Mutating a nanobody against elongation factor 1-beta

The target is elongation factor 1-beta from the Asgard group, possibly a single domain of it: MGDKRLMAIMKVLPEGTEVDLDKLQENIIKSLPDKFEVIKETFKREYVAFGLEALQFRVFCPDYEGITDELEDLLNKIPNVQRSEMLMMSVTKL

The starting nanobody, numbered sequentially like the target and not by an antibody scheme, is: QVQLQESGGGLVQAGGSLRLSCAASGSGFSIIAMGWYRQAPGKEREFVAAIRSGGRTNYADSVKGRFTISRDNAKNTVYLQMNSLKPEDTAVYYCAVLDSSSISYLYWGQGTQVTVSS

All structures and effects described here are model predictions, with no experimental testing behind them.

Design 1 makes the mutations Leu98Phe and Ile103Leu in the binder's CDR3. Leu98 packs against target Val48 and Phe50, while Ile103 lies across target Lys11, Leu13, Arg83 and Glu85, with a backbone hydrogen bond to Glu85. The predicted binding call is a large loss. The variant has no reliable pose, so its contacts cannot be read. A rigid ring at 98 may crowd the target, but the two mutations cannot be judged separately. The starting sequence remains the running best.

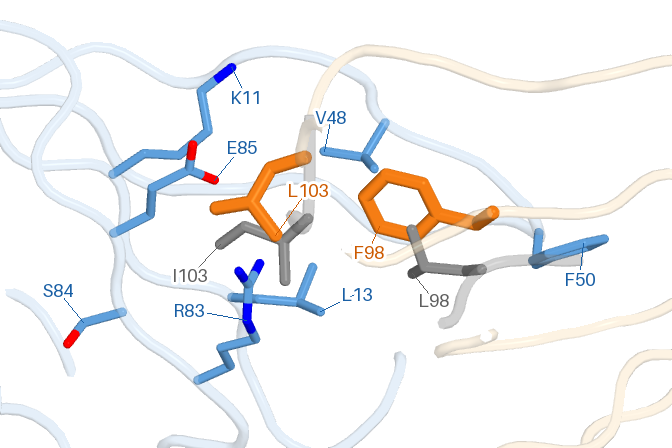
Ile103Leu and Leu98Phe near target Lys11, Leu13, Val48, Phe50, Arg83 and Glu85, with old side chains gray, new ones orange and target residues blue. Each close-up shows one of several predicted models, with close polar atoms joined by dashes; only those that persist from model to model count as bonds in the text.

Design 2 combines Arg56Lys in CDR2 with Ser100Asp and Ser104Asp in CDR3. Arg56 forms a salt bridge with target Glu18, the Ser100 backbone hydrogen-bonds to target Arg83, and Ser104 grazes target Lys11, Glu85 and Leu87. With these mutations, the complex is predicted to form far less readily. No dependable structure emerges, and the set is dropped. Repulsion between Asp104 and target Glu85 is one possible cause.

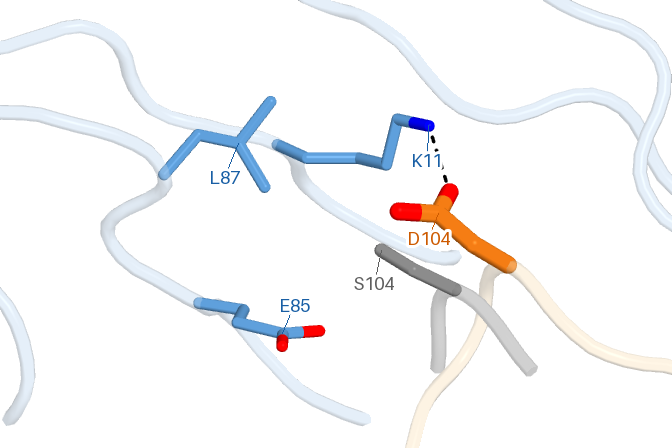
Ser104Asp beside target Lys11, Glu85 and Leu87.

Design 3 tries Ser104His alone, replacing the serine that brushes target Lys11, Glu85 and Leu87. Judged against the running best, the modelled effect on binding is a large reduction. The binder cannot be placed with confidence, and the serine stays. Its light contacts do little to explain the result, though there may be too little room for a ring.

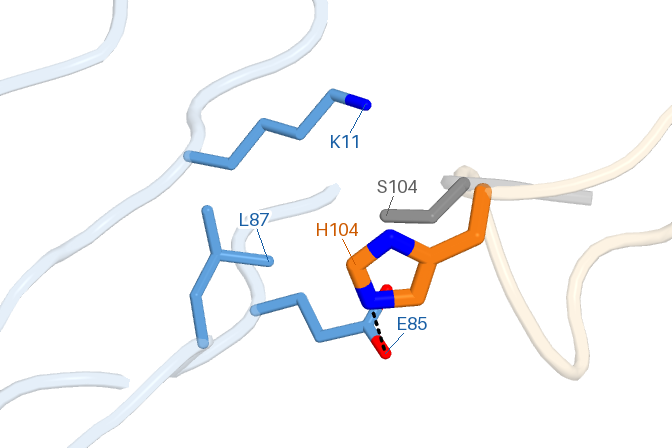
Ser104His with target Lys11, Glu85 and Leu87.

Design 4 pairs Ser102Arg with Ser104Arg. Both CDR3 serines lie near target Glu85, and Ser102 hydrogen-bonds to it. The computed call is a large loss of binding, with no trustworthy pose, and neither mutation is kept. Arginine could pair with the glutamate, but target Lys11 is also close, so added bulk and like charges may outweigh that attraction.

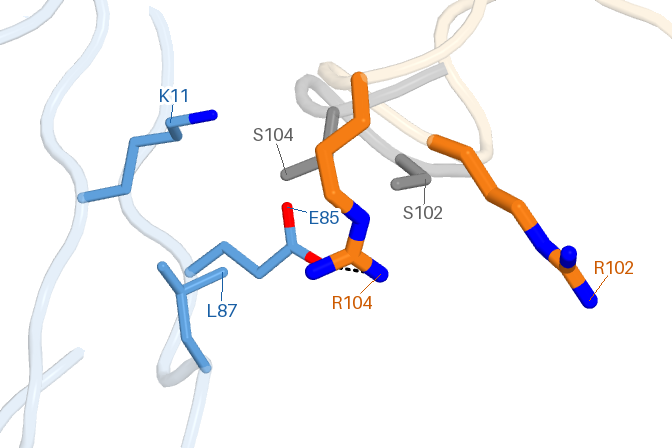
Ser104Arg and Ser102Arg near target Lys11, Glu85 and Leu87.

Design 5 introduces Arg56Asn, Leu98Ala and Leu106Tyr. Arg56 pairs with target Glu18, and both CDR3 leucines touch target Phe50, with Leu98 also reaching Val48 and Leu106 reaching Ala49. The complex is expected to form much less readily. Its geometry is uncertain, and the running best stands. Losing a charge pair while reshaping the hydrophobic contact could account for this.

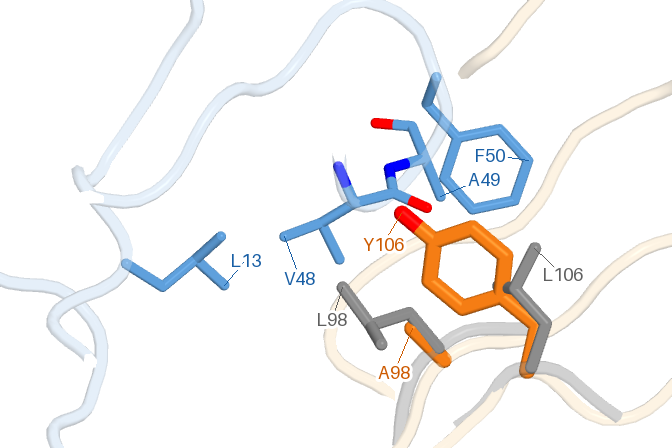
Leu106Tyr and Leu98Ala, laid onto the earlier pose, with target Val48, Ala49 and Phe50.

Design 6 carries Ile103Asp and Ser104Val. Ile103 covers target Lys11, Leu13, Arg83 and Glu85, while Ser104 makes only glancing contact nearby. The predicted effect on binding is a steep reduction. No settled pose results, and both mutations are discarded. Aspartate would put a charge where a hydrocarbon side chain packs, although the valine may also contribute.

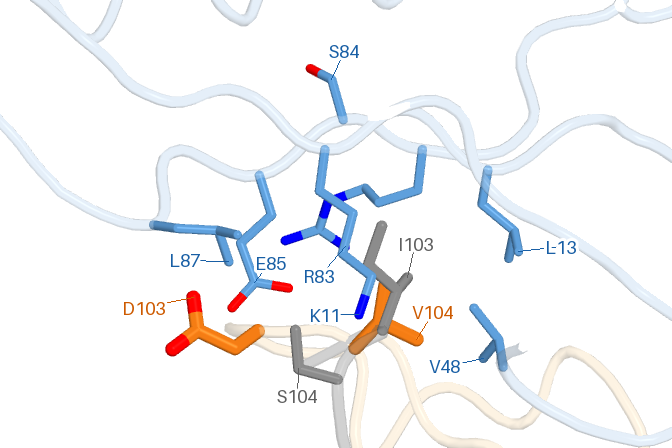
Ile103Asp and Ser104Val, overlaid on the earlier pose, near target Lys11, Leu13, Arg83, Glu85 and Leu87.

Design 7 joins Ile32Asn in CDR1 to Leu98Trp. Ile32 rests against target Leu13 and Gln82, and Leu98 against target Val48 and Phe50. The modelled call is a large loss of binding, without a credible pose, so the pair is set aside. Asparagine offers less nonpolar surface and tryptophan needs much more space, and either could disturb the fit.

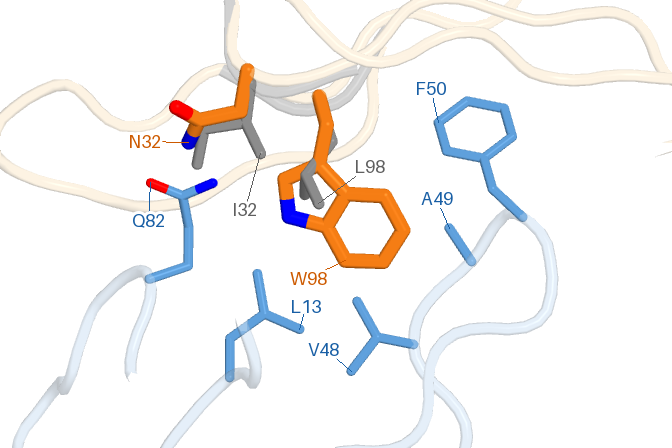
Leu98Trp and Ile32Asn, placed on the earlier pose, with target Leu13, Val48, Phe50 and Gln82.

Design 8 makes Gly35Asp in CDR1 together with Ile103Leu. Gly35 lies just within reach of target Phe50, and Ile103 packs on the target strands bearing Lys11 and Glu85. The complex is computed to form far less readily. With no reliable pose, the reason is a guess, but aspartate may force both volume and charge against the phenyl ring. The running best is unchanged.

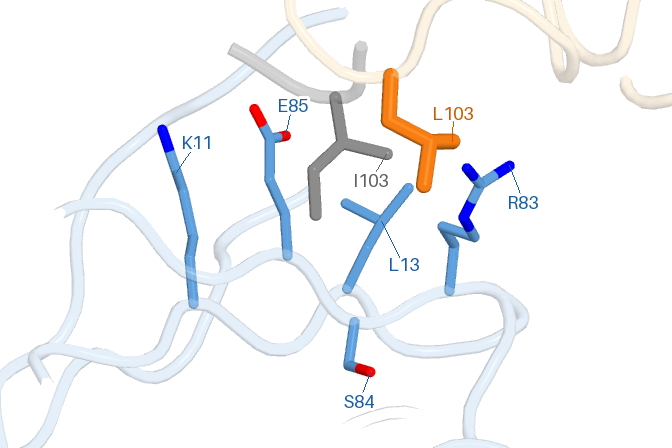
Ile103Leu, superimposed on the earlier pose, among target Lys11, Leu13, Arg83, Ser84 and Glu85.

Design 9 tests Ala50Glu in CDR2, where the binder's alanine touches target Phe50. The expected effect on binding is a reduction, though milder than the preceding ones. The pose is again uncertain, and alanine is retained. A methyl group probably suits the aromatic ring better than a long side chain whose charge needs water.

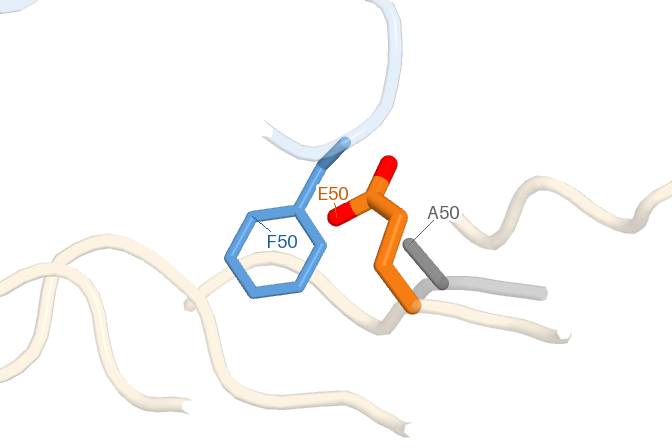
Binder mutation Ala50Glu beside target Phe50.

Design 10 groups Ala50Gln, Asn58Leu and Ser104Asn. Ala50 contacts the ring of target Phe50, CDR2's Asn58 hydrogen-bonds to that residue's backbone, and Ser104 skims target Lys11, Glu85 and Leu87. The predicted binding call is a large loss, with no clear placement, and all three are dropped. Leucine cannot make the side-chain hydrogen bonds of asparagine, and the other two mutations enlarge small residues, so several causes are plausible.

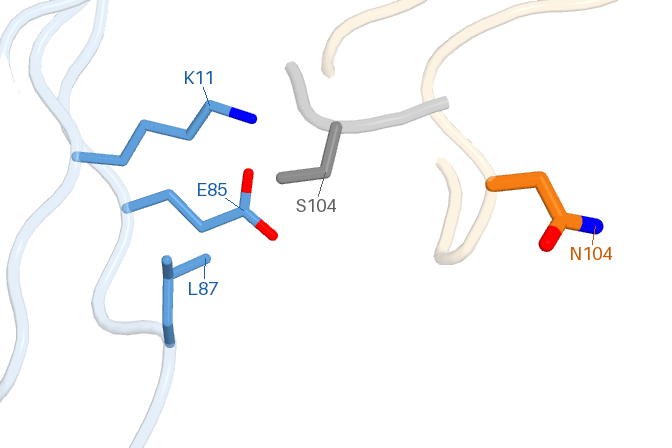
Ser104Asn, laid onto the earlier pose, near target Lys11, Glu85 and Leu87.

Design 11 brings in Arg56Tyr, Leu98Tyr and Ser100Met. These replace the partner of target Glu18, the leucine against target Val48 and Phe50, and the serine whose backbone bonds to target Arg83. The complex is modelled to form much less readily. No convincing pose appears, and nothing is carried forward. Every aromatic tried at 98 has now accompanied a predicted loss, which hints at limited space, though none was tested alone.

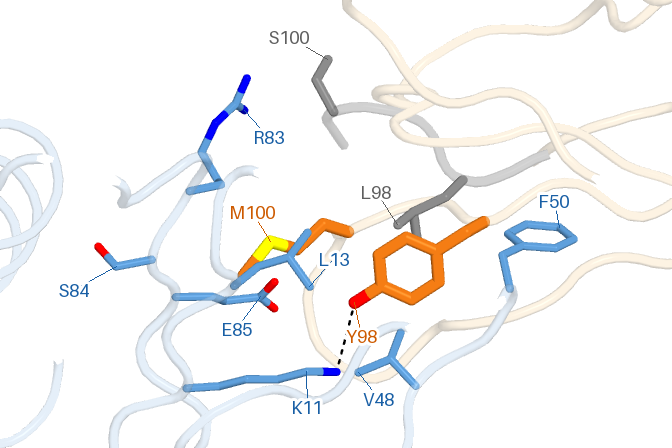
Leu98Tyr and Ser100Met with target Val48, Phe50 and Arg83.

Design 12 couples Asn58Tyr with Ile103Leu. Asn58 bonds to the backbone of target Phe50, and Ile103 packs on target Lys11, Leu13, Arg83 and Glu85. The computed effect on binding is a large reduction, and the pose is unresolved. Tyrosine may be too long to keep the asparagine's hydrogen bond, but that mutation is not isolated. The starting sequence is still the running best.

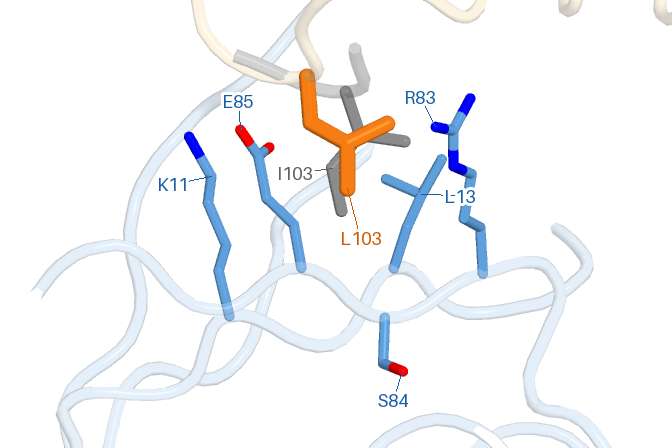
Ile103Leu next to target Lys11, Leu13, Arg83, Ser84 and Glu85.

Design 13 makes Arg52Leu in CDR2. Arg52 hydrogen-bonds to the backbone of target Glu15, packs on target Gly16 and forms a salt bridge with target Glu18. The predicted binding call is a gain, and this becomes the running best. The new leucine packs against target Glu15 and the target's own Leu52. Binder Ser53 gains a hydrogen bond to target Gln82, while binder Arg56 adds a salt bridge to Glu15 and packs on Glu18. A nonpolar residue probably suits this spot, leaving Arg56 to serve the acidic loop.

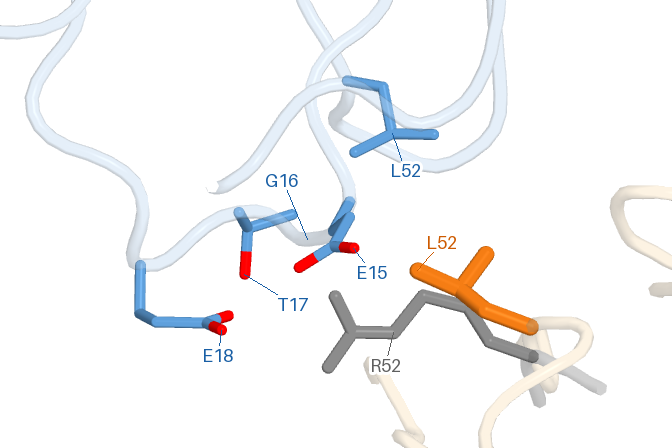
Arg52Leu with target Glu15, Gly16, Thr17, Glu18 and Leu52.

Design 14 adds Leu52Tyr, Leu98Ile and Ser100Glu. In the running best, binder Leu52 touches target Glu15 and Leu52, Leu98 touches target Val48, and the Ser100 backbone bonds to target Arg83. The complex is predicted to form more readily, and all three mutations are carried forward. Tyr52 packs on target Gly16, Phe50 and Leu52 and hydrogen-bonds to the Phe50 backbone. Ile98 contacts target Phe50, and Glu100 packs against target Arg83 and forms a salt bridge with it. Binder Ser53 engages target Gln82 more fully, and Arg56 bonds to target Asn80. Tyrosine may help by spanning two target loops, but the credit cannot be divided.

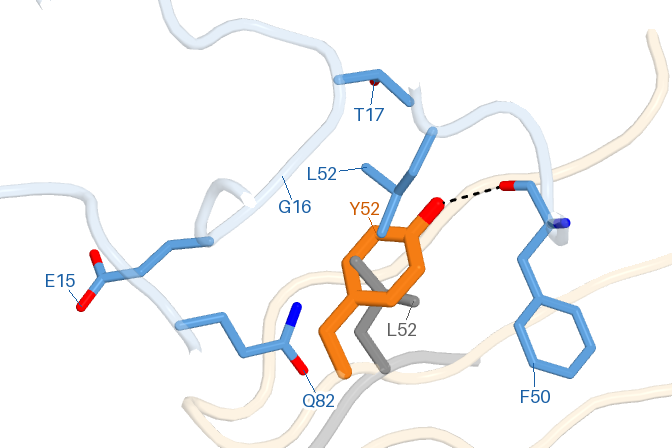
Leu52Tyr among target Glu15, Gly16, Phe50 and Leu52.

Design 15 makes Ile103Leu alone. Ile103 now packs on target Lys11, Leu13, Arg83, Ser84 and Glu85, with its backbone bonded to Glu85. Against the running best, the modelled effect on binding is about neutral, and isoleucine stays. Leucine keeps all these contacts, so the site appears to accept either shape. This suggests that the accompanying mutations drove the losses in designs 1, 8 and 12, although those had a different background.

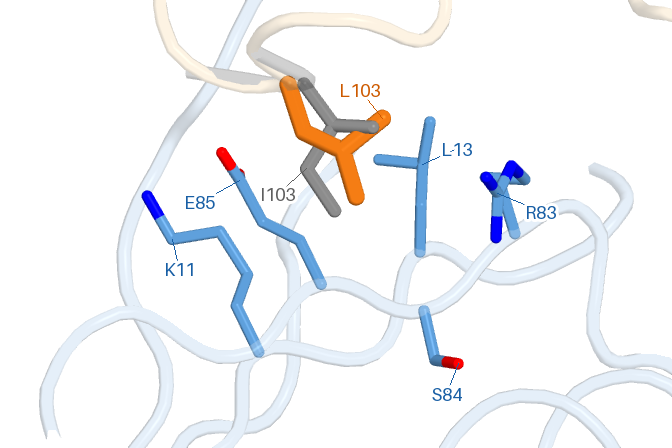
Ile103Leu against target Lys11, Leu13, Arg83, Ser84 and Glu85.

Design 16 combines Asp99Ala and Glu100Ser in CDR3. Asp99 has no persistent target contact, while Glu100 packs against target Arg83 and pairs with its charge. The computed binding call is a gain, giving a new running best. Ala99 also makes no lasting contact, Ser100 only grazes target Arg83, and binder Tyr52 now reaches target Glu15. The salt bridge thus seems dispensable. The contacts do not readily explain the gain, which might reflect less negative charge or a change in loop shape.

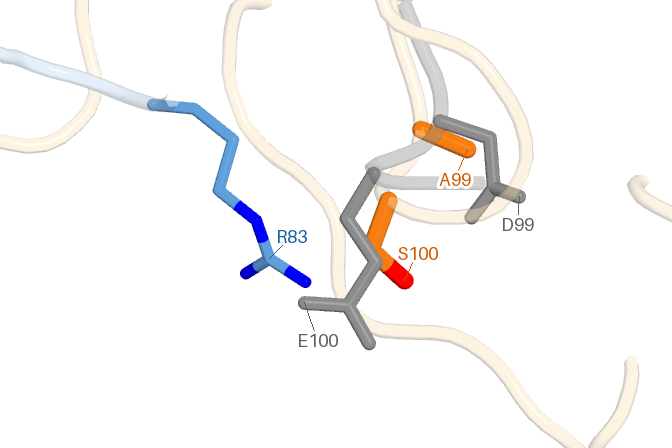
Glu100Ser and Asp99Ala with target Arg83.

Design 16 is the best overall, with a confidently modelled interface and far better predicted binding than the start. It differs by Arg52Tyr, Leu98Ile and Asp99Ala, and its sequence is: QVQLQESGGGLVQAGGSLRLSCAASGSGFSIIAMGWYRQAPGKEREFVAAIYSGGRTNYADSVKGRFTISRDNAKNTVYLQMNSLKPEDTAVYYCAVIASSSISYLYWGQGTQVTVSS

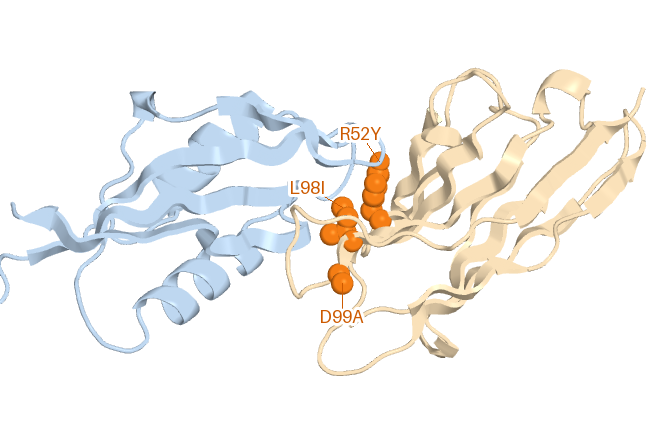
The final complex, with the target pale blue, the binder pale orange and side chains that differ from the start as orange spheres.

The predictions favor a binder that encloses target Phe50. Binder Ala33, Ala50 and Ala96 provide small nonpolar surfaces, Tyr37 and Phe47 aromatic ones, and Ile98 and Leu106 aliphatic ones. Binder Tyr37, Tyr52 and Asn58 also hydrogen-bond to the Phe50 backbone. Position 52 does better with leucine than arginine, and holds tyrosine in the best design. Binder Arg56 supplies the positive charge for target Glu15 and Glu18, and Ser53 a small polar partner for target Gln82.

Along the target's strands, the models favor aliphatic residues, with Ile32 against target Gln82 and Arg83 and isoleucine or leucine at 103. Binder position 104 is best left as serine, which ends up hydrogen-bonded to target Lys11, and positions 99 and 100 need no acidic side chains. The clearest mutations to avoid are Ala50Glu and Ser104His, each predicted to weaken binding by itself. Aromatics at 98, aspartate at 35 or 103, and replacements of Arg56 or Asn58 also look unfavorable, though only in combination with other mutations.